Student: How does a small protein grip a helical surface where greasy side chains lie among charged ones? The target is a Bacillota transposase of the IS116/IS110/IS902 family.

Its sequence: MELQQTIALIQVYQQQIEEIESEINELMSKIDSPITSVPGIANKMAAVIISETNNFKDFNSAEQVLAYAGLDPSVYQSGQLTSTHSKMVKRGSKYLRYAIFNATKYVCHWDSTFNAYLAKKRAEGKPYNVAVSHAAKKLTRVLFHLVKANVAFIPLA

The starting minibinder: SNFSQKTIKKEMKLLKKNFEKLIKDLKKSKGKFAKKHLKIAENVLKLIKELLKGEIPQEVFNAVYKLYKSLFRLVVLDDVVEKMEKAVNQ

Folding the sequences together gives this model.
């Protein structure tokens, strides 16, 4: 197979992938959930949280969500986890933990109250990931409330 | 940076295995676009098998690698979208 024919064929496959990506992004843009009203939570992160919790319908309390996600400050072994490359689809609570943890970092950057909370925990001498874990617990309680009450997030000045 | 033919073939054989795993997962997937992804993945796997019979230009390797990363990410997202739509609409 000539080089030009090979590159042209690969470009056809690339275009097919880009068309599917556009359709998936369009579906994600239709997320109608109170959790997207929180500054720093984008549609992709919201979709993961909603899908892993069944829109919080599987839980009666924020504490149950935290337990399911494994958001415990005593868990310091993220570097000891097995490779996720080929098994990402089957990692329910690990996906939820990553989504909440990463969302927390963005929320702490974009929302002044969460920013101040993270700074307070850091000033108390807590390592960054421990401080983020505390903020993640706070964020999870907020998200649970927003979904259960069906209300938008109101930033605290 | 450019790699030697020995390195490129080693990495392409790893990509071949990764596409085989992706195809296995796609056959079990209920994602909305799983059939379209499966068709693309199977066509690219056939291409990889042909490419391994000779020398593989760096540009071709880079392009196949990019295809794999894109497909893998979209397969994960497709499953997430399905679950998200179900959760919101109930």
């Amino acid at each position: 197979m000539e080089l030009q024919q090979t590159i042209a064929l690969i470009q056809v496959y690339q275009q097919q992938i880009e068309e599917i990506e556009s359709e998936i992004n369009e579906l994600m843009s239709k997320i109608d959930s109170p959790i997207t009203s929180v500054p720093g939570i984008a549609n992709k992160m919201a979709a993961v949280i909603i899908s892993e919790t069944n829109n919080f319908k599987d839980f009666n309390s924020a504490e149950q969500v935290l337990a399911y996600a494994g958001l415990d400050p005593s868990v310091y072994q993220s570097g000891q986890l097995t490779s996720t490359h080929s098994k990402m689809v089957k990692r329910g609570s690990k996906y939820l933990r990553y989504a909440i943890f990463n969302a927390t970092k963005y929320v702490c950057h974009w929302d002044s109250t969460f920013n101040a909370y993270l700074a307070k925990k850091r000033a108390e001498g807590k390592p960054y990931n421990v401080a983020v874990s505390h903020a993640a617990k706070k964020l999870t309680r907020v998200l649970f409330h927003l979904v259960k009450a069906n209300v938008a997030f109101i930033p605290l000045a | 940076s450019n790699f030697s033919q020995k390195t490129i073939k080693k990495e392409m054989k790893l990509l071949k295995k990764n596409f085989e795993k992706l195809i296995k997962d796609l056959k079990k997937s209920k994602g909305k676009f799983a059939k379209k992804h499966l068709k693309i993945a199977e066509n690219v796997l056939k291409l990889i098998k042909e490419l391994l019979k000779g020398e593989i230009p760096q540009e071709v390797f880079n392009a196949v690698y990019k295809l794999y990363k894109s497909l893998f990410r979209l397969v994960v997202l497709d499953d997430v979208v399905e679950k998200m739509e179900k959760a919101v609409n109930q």

Tutor: It has to cover the nonpolar patches without stranding charges. All structures and binding outcomes here are calculated, with none measured. Each step mutates the binder and is compared with the baseline, the best design so far.

Student: The first step is K21R, H37F and D78I. His37, in binder helix 2, touches the target's Ile20, Asp78 grazes its Ile24, and Lys21 has no steady partner.

Tutor: The result is an about equally good predicted binder, so the baseline stays. Phe37 adds target Ile24 and Arg21 reaches target Ser86, but binder Leu74 loses Ile17 and Ile24. Gains and losses may cancel.

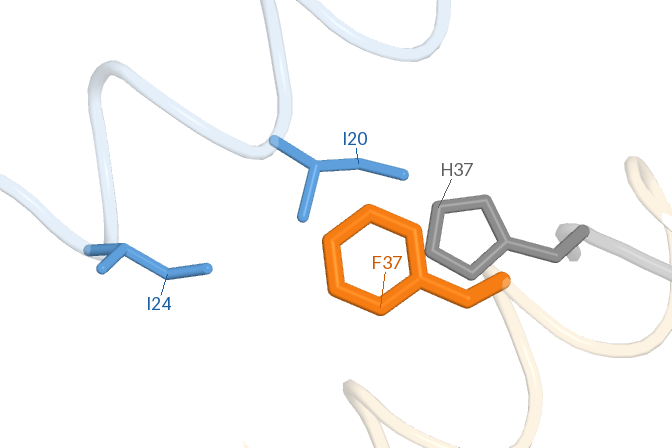
H37F beside target Ile20 and Ile24, with the old side chain gray, the new orange and target residues blue. The close-ups each come from a single predicted structure, whose polar contacts are dashed; the text follows the consensus of the predictions, so the two can differ.

Student: What about K32Y, A87W and Q90W? Loop residue Lys32 grazes target Leu27. Near the binder's end, Ala87 touches target Asn54 and Asn55, and both it and Gln90 make backbone hydrogen bonds with Lys57.

Tutor: That is a poorer predicted binder. Tyr32 still only grazes, Trp87 lies against Ser51 and Asn54, and both hydrogen bonds disappear. Bulky rings may suit this polar loop badly.

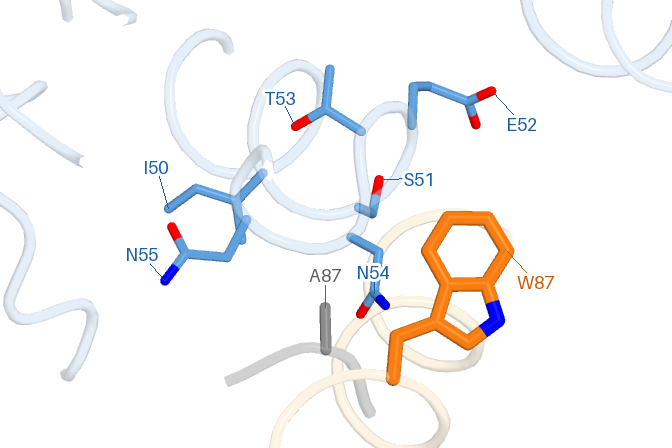
A87W with target Ser51, Asn54 and Asn55.

Student: And P57A with Q90N? Binder Pro57, in a loop, rests on target Leu3, and Gln90 bonds to target Lys57.

Tutor: This gives a better predicted binder and becomes the baseline. Ala57 only brushes Leu3, while Asn90 keeps the backbone bond. Binder Leu47 gains target Leu9, and Leu77 gains target Lys44. Subtle reseating may help, though neither mutation can be credited alone.

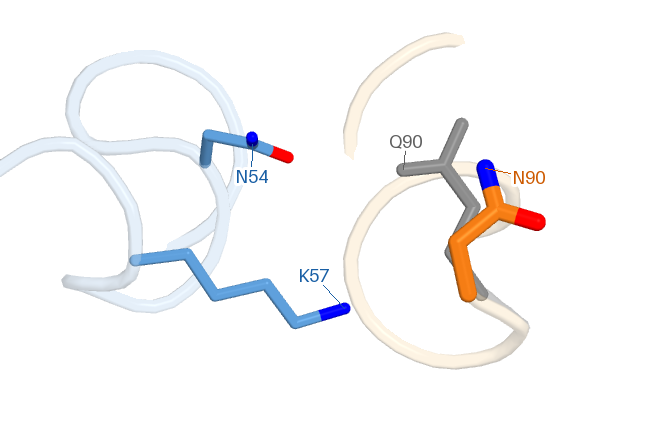
Q90N with target Asn54 and Lys57.

Student: Next come H37L, V80E and V81L. His37 meets target Ile20. In binder helix 3, Val80 covers target Ala47, Val48 and Tyr95, and Val81 covers Leu27 and Met28.

Tutor: The variant is a poorer predicted binder. Both leucines keep their predecessors' partners. Glu80 hydrogen-bonds to target Ser51, but gives up the nonpolar packing and approaches Glu52, so repulsion is a plausible cost.

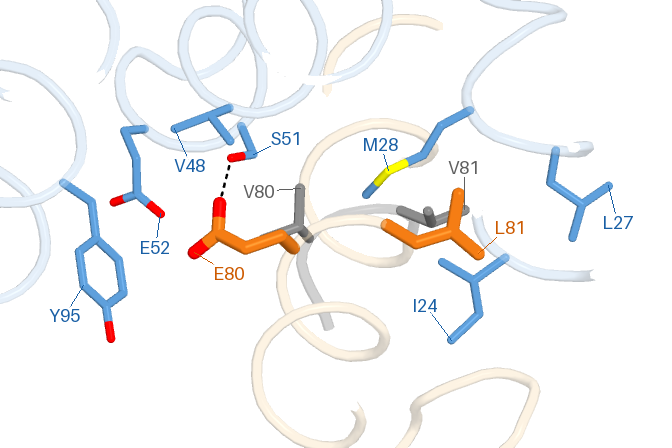
V80E and V81L with target Leu27, Met28, Ser51 and Glu52.

Student: What of L67S with V81Y? Leu67, in helix 3, spans target Ile10, Tyr13 and Gln14, while Val81 sits on Leu27 and Met28.

Tutor: A much poorer predicted binder results, in a shifted pose. Ser67 keeps only Ile10, and Tyr81 moves onto Glu23, Ile24 and Leu27. Serine probably cannot fill leucine's place, though the two effects are entangled.

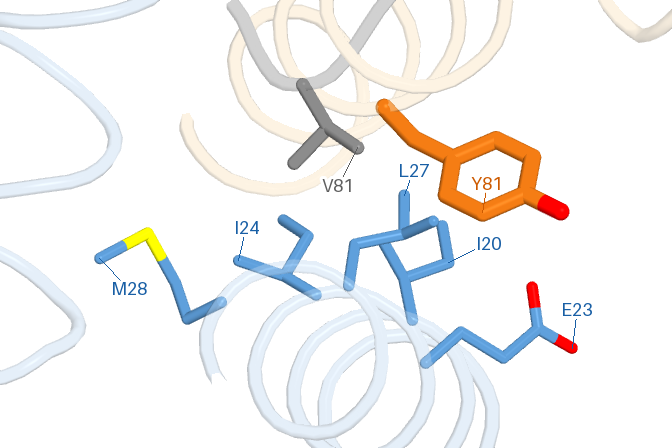
V81Y with target Glu23, Ile24 and Leu27.

Student: Take K36G and I40V, in helix 2. Lys36 lies on target Ile20 and forms a salt bridge with Glu23. Ile40 touches Gln16 and Ile17.

Tutor: Together they make a far poorer predicted binder. The pose shifts, Gly36 has no steady partner, and Val40 only skims Tyr13. Glycine removes both charge and packing, and may loosen the helix.

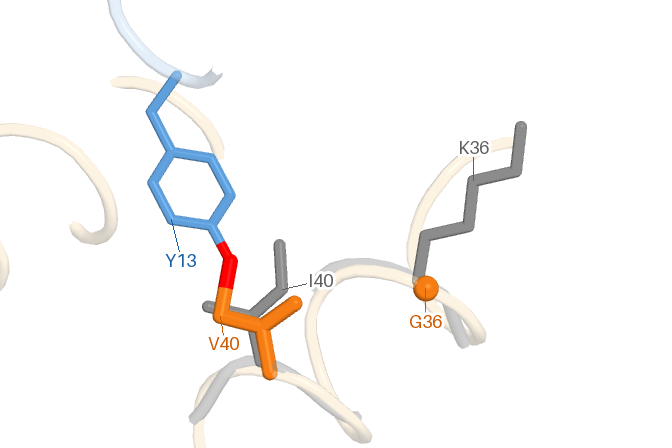
I40V and K36G near target Tyr13, with the old binder laid onto the new pose.

Student: How about V44P, E59M and L77K? Binder Val44 touches target Tyr13, Glu59 grazes Ile7, and Leu77 lies against target Lys44.

Tutor: This too is a far poorer predicted binder. It docks differently, and none of the new residues holds a steady contact. Proline likely disrupts helix 2, and Lys77 would face a like charge.

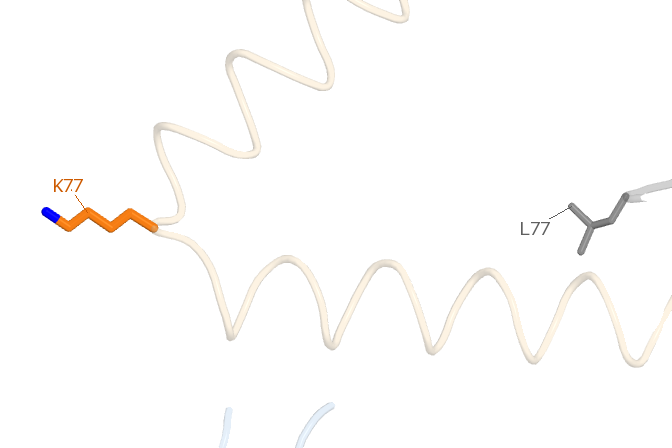
L77K, with the old binder laid onto the new pose and no target residue close enough to draw.

Student: Then I40L, L47M and L67A? Ile40 meets target Gln16 and Ile17, binder Leu47 covers Leu9 and Ile10, and Leu67 spans Ile10, Tyr13 and Gln14.

Tutor: They yield a much poorer predicted binder. In a shifted pose, Leu40 and Ala67 both touch Tyr13, and Met47 just brushes Thr6. Thinner packing around target Ile10 may be responsible.

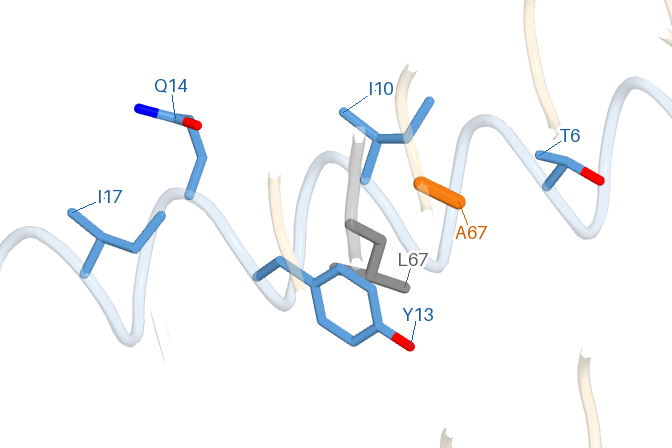
L67A with target Ile10, Tyr13 and Gln14.

Student: Consider F33L, R73Y and E85Y. The binder's loop residue Phe33 covers target Ile20, Glu23, Ile24 and Leu27. In helix 3, Arg73 pairs with Glu21, and Glu85 grazes Leu27.

Tutor: The outcome is a far poorer predicted binder. The pose moves, Leu33 and Tyr85 lack steady partners, and Tyr73 finds target Met45, Val48 and Tyr98. That apparently cannot replace a broad aromatic contact and a salt bridge.

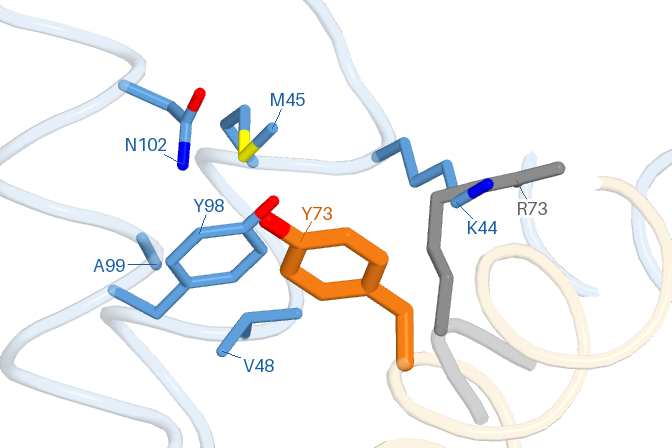
R73Y with target Met45, Val48 and Tyr98, with the old binder laid onto the new pose.

Student: What follows from K36Q, K66N and L67F? Lys36 holds target Ile20 and Glu23, Lys66 grazes Gln14, and Leu67 sits among Ile10, Tyr13 and Gln14.

Tutor: A much poorer predicted binder, with no reliable placement from which to read contacts. Glutamine cannot form the salt bridge and phenylalanine might crowd the site, but these are conjectures.

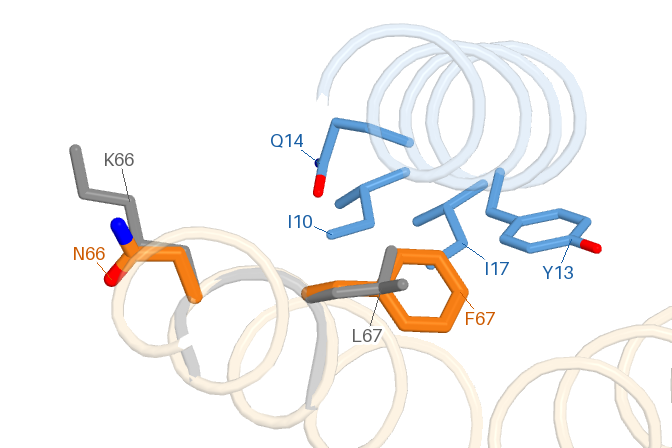
L67F and K66N near target Ile10, Tyr13 and Gln14, with the variant laid onto the earlier design's pose.

Student: And L14G, I40V and F72K? Ile40 touches target Gln16 and Ile17. Leu14, in binder helix 1, and Phe72, in helix 3, have no steady partners.

Tutor: This is a better predicted binder, and it is carried forward. Val40 keeps Ile17, Gly14 and Lys72 stay off the interface, and binder Leu74 loses Ile20 and Ile24. The contacts don't explain the gain. Valine is evidently tolerable here, which casts suspicion on K36G earlier.

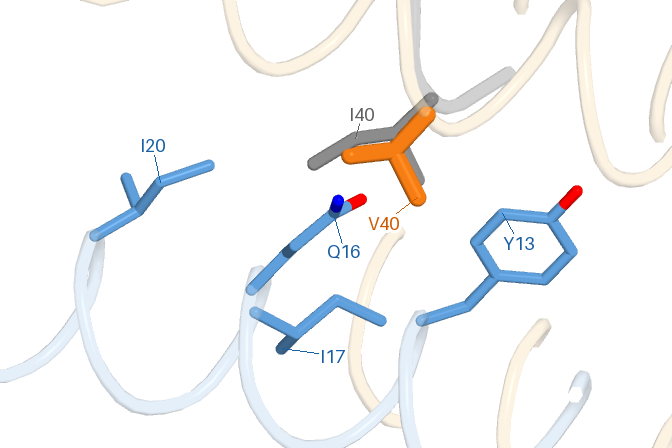
I40V with target Gln16 and Ile17.

Student: Now L77E, V81Y and V88L, all in helix 3. Leu77 touches target Ile24, Met28 and Lys44, Val81 covers Leu27 and Met28, and Val88 meets Ile50.

Tutor: The baseline changes again, since this is a better predicted binder. Glu77 forms a salt bridge with Lys44, Tyr81 and Leu88 keep their predecessors' partners, and binder Leu74 regains Ile24. Charge pairing plausibly helps, though it isn't isolated. Tyrosine's fit here points toward L67S as the earlier problem.

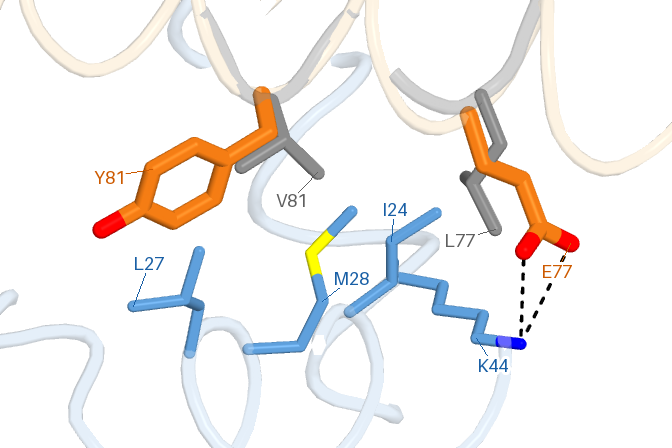
L77E and V81Y with target Leu27, Met28 and Lys44.

Student: What about K36Q, K83R and M84L? Lys36 holds target Ile20 and Glu23. In helix 3, Lys83 touches Ser51 and pairs with Glu52, while Met84 covers Ile31, Ala47 and Ile50.

Tutor: It is a far poorer predicted binder. Arg83 keeps lysine's contacts and Leu84 adds Met28 and Ser51, but Gln36 merely grazes Gln16. Losing the Glu23 bridge is the likeliest cause, consistent with the other replacements of Lys36.

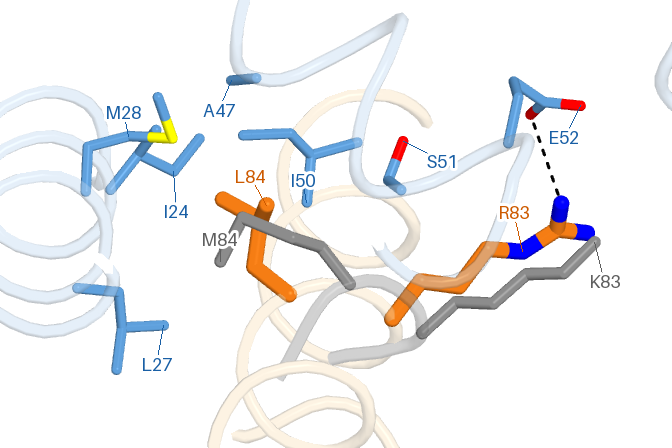
M84L and K83R with target Met28, Ile50, Ser51 and Glu52.

Student: And L51A with N89R? Leu51, in binder helix 2, brushes target Thr6, and Asn89, in helix 3, brushes target Lys57.

Tutor: These give a much poorer predicted binder. Neither replacement has a steady partner, and binder Phe33 leaves Ile24 and Leu27, joining Lys36 at target Glu18. Such light original contacts hardly explain this; Leu51 might support the binder's fold.

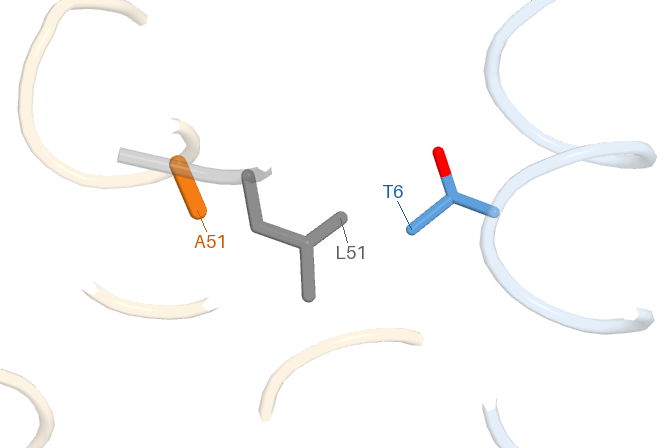
L51A near target Thr6.

Student: Take N18S, Y81V and N90Q. Asn18, in binder helix 1, has no steady partner, Tyr81 covers target Leu27 and Met28, and Asn90 bonds to Lys57.

Tutor: The design is a far poorer predicted binder. The pose shifts, and none of the replacements makes steady contact. Val81 and Gln90 both engaged the target in the starting design, so their effect seems to depend on the surrounding sequence.

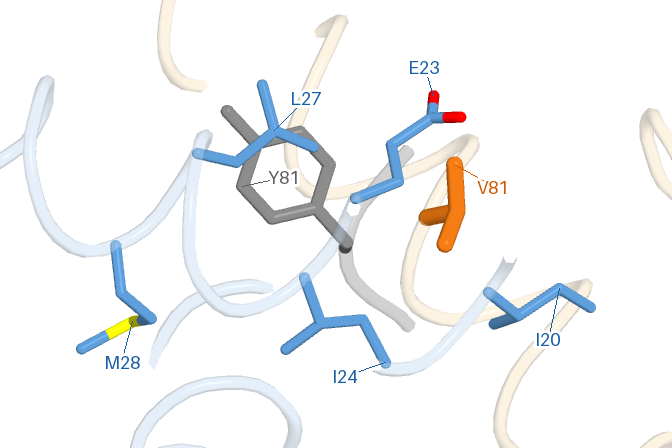
Y81V with target Leu27 and Met28.

Student: How do L47D, V60L and Y81H fare? Binder Leu47 sits on target Ile10, Val60 in helix 3 on Thr6 and Ile7, and Tyr81 on Leu27 and Met28.

Tutor: They produce a much poorer predicted binder, with a displaced pose. Leu60 adds Leu3, His81 moves onto Glu23, Ile24 and Leu27, and Asp47 loses contact. A carboxylate probably suits the greasy Ile10 patch badly.

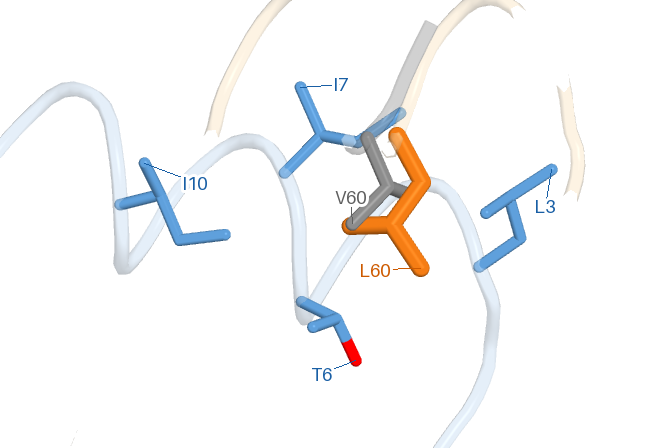
V60L with target Leu3, Thr6 and Ile7.

Student: What of L47V, Y81G and A87W? Leu47 touches target Ile10, Tyr81 covers Leu27 and Met28, and Ala87 touches Asn54 and bonds to Lys57.

Tutor: Here is another far poorer predicted binder. Val47 only skims Leu9 and Tyr13, and Gly81 scarcely reaches Leu27 and Met28. Trp87 contacts Ile50, Asn54 and Asn55 but lacks the backbone bond. Its bulk seems unable to offset packing lost elsewhere.

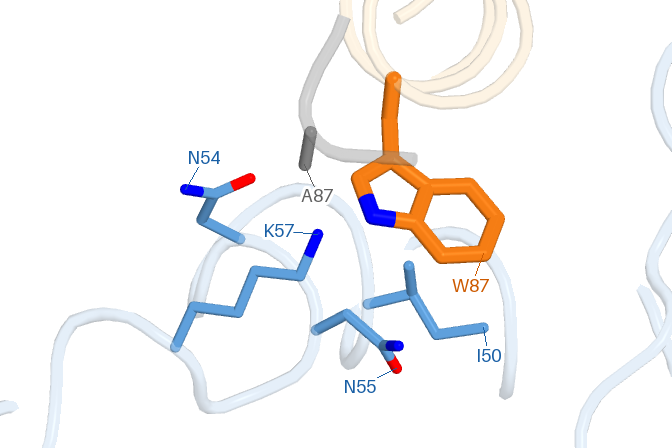
A87W with target Ile50, Asn54, Asn55 and Lys57.

Student: And R73A, Y81L and A87L? Arg73 pairs with target Glu21, though close to the like-charged Lys44. Tyr81 covers Leu27 and Met28, and Ala87 meets Asn54 and Lys57.

Tutor: That makes a much poorer predicted binder. The pose shifts, Ala73 just grazes Lys44, and neither leucine finds a steady partner. Arginine's salt bridge may be worth more than its repulsion costs, though the other mutations could share the blame.

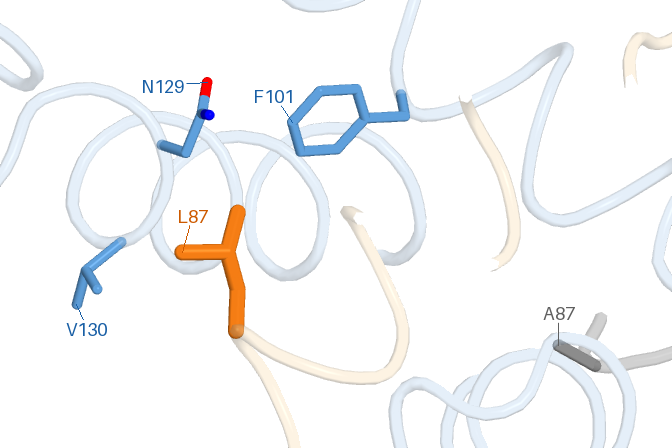
A87L near target Phe101, Asn129 and Val130, with the old binder laid onto the new pose.

Student: Which design comes out best overall?

Tutor: The one carrying L14G, I40V, P57A, F72K, L77E, V81Y, V88L and Q90N. It is a far better predicted binder than the start, with a confidently modelled interface.

Its sequence: SNFSQKTIKKEMKGLKKNFEKLIKDLKKSKGKFAKKHLKVAENVLKLIKELLKGEIAQEVFNAVYKLYKSLKRLVVEDDVYEKMEKALNN

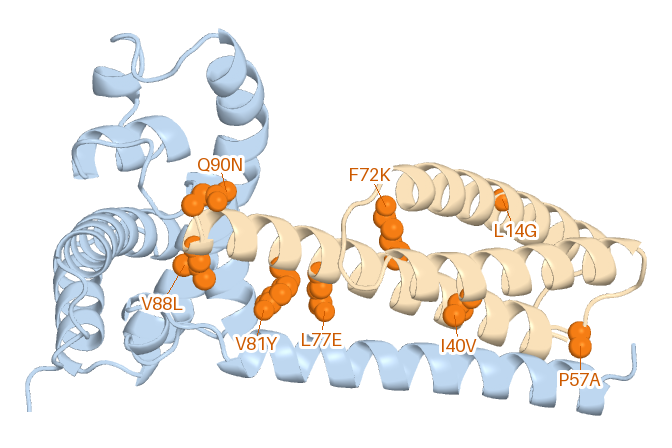
The final complex, with the target pale blue, the binder pale orange and side chains that differ from the start as orange spheres.

Student: So what does this target want from a binder?

Tutor: The predictions favor continuous nonpolar cover flanked by matched charges, although mutations always came in groups, so individual roles are inferred. They favor leucines at binder positions 47 and 67 around target Ile10, and Phe33 across target Ile20, Ile24 and Leu27. The binder's Tyr81 covers Leu27 and Met28, while its Val80, Met84 and Leu88 cover the stretch from target Ala47 to Ile50.

Alongside, binder Lys36, Arg73, Glu77 and Lys83 pair with target Glu23, Glu21, Lys44 and Glu52, respectively. A small residue at binder position 87 appears to preserve the backbone bond to target Lys57, which Asn90 also holds.

The predictions disfavor shrinking the main nonpolar residues, removing Lys36, placing acids at binder positions 47 or 80 or lysine at 77, adding bulk at 87, and putting proline within helix 2.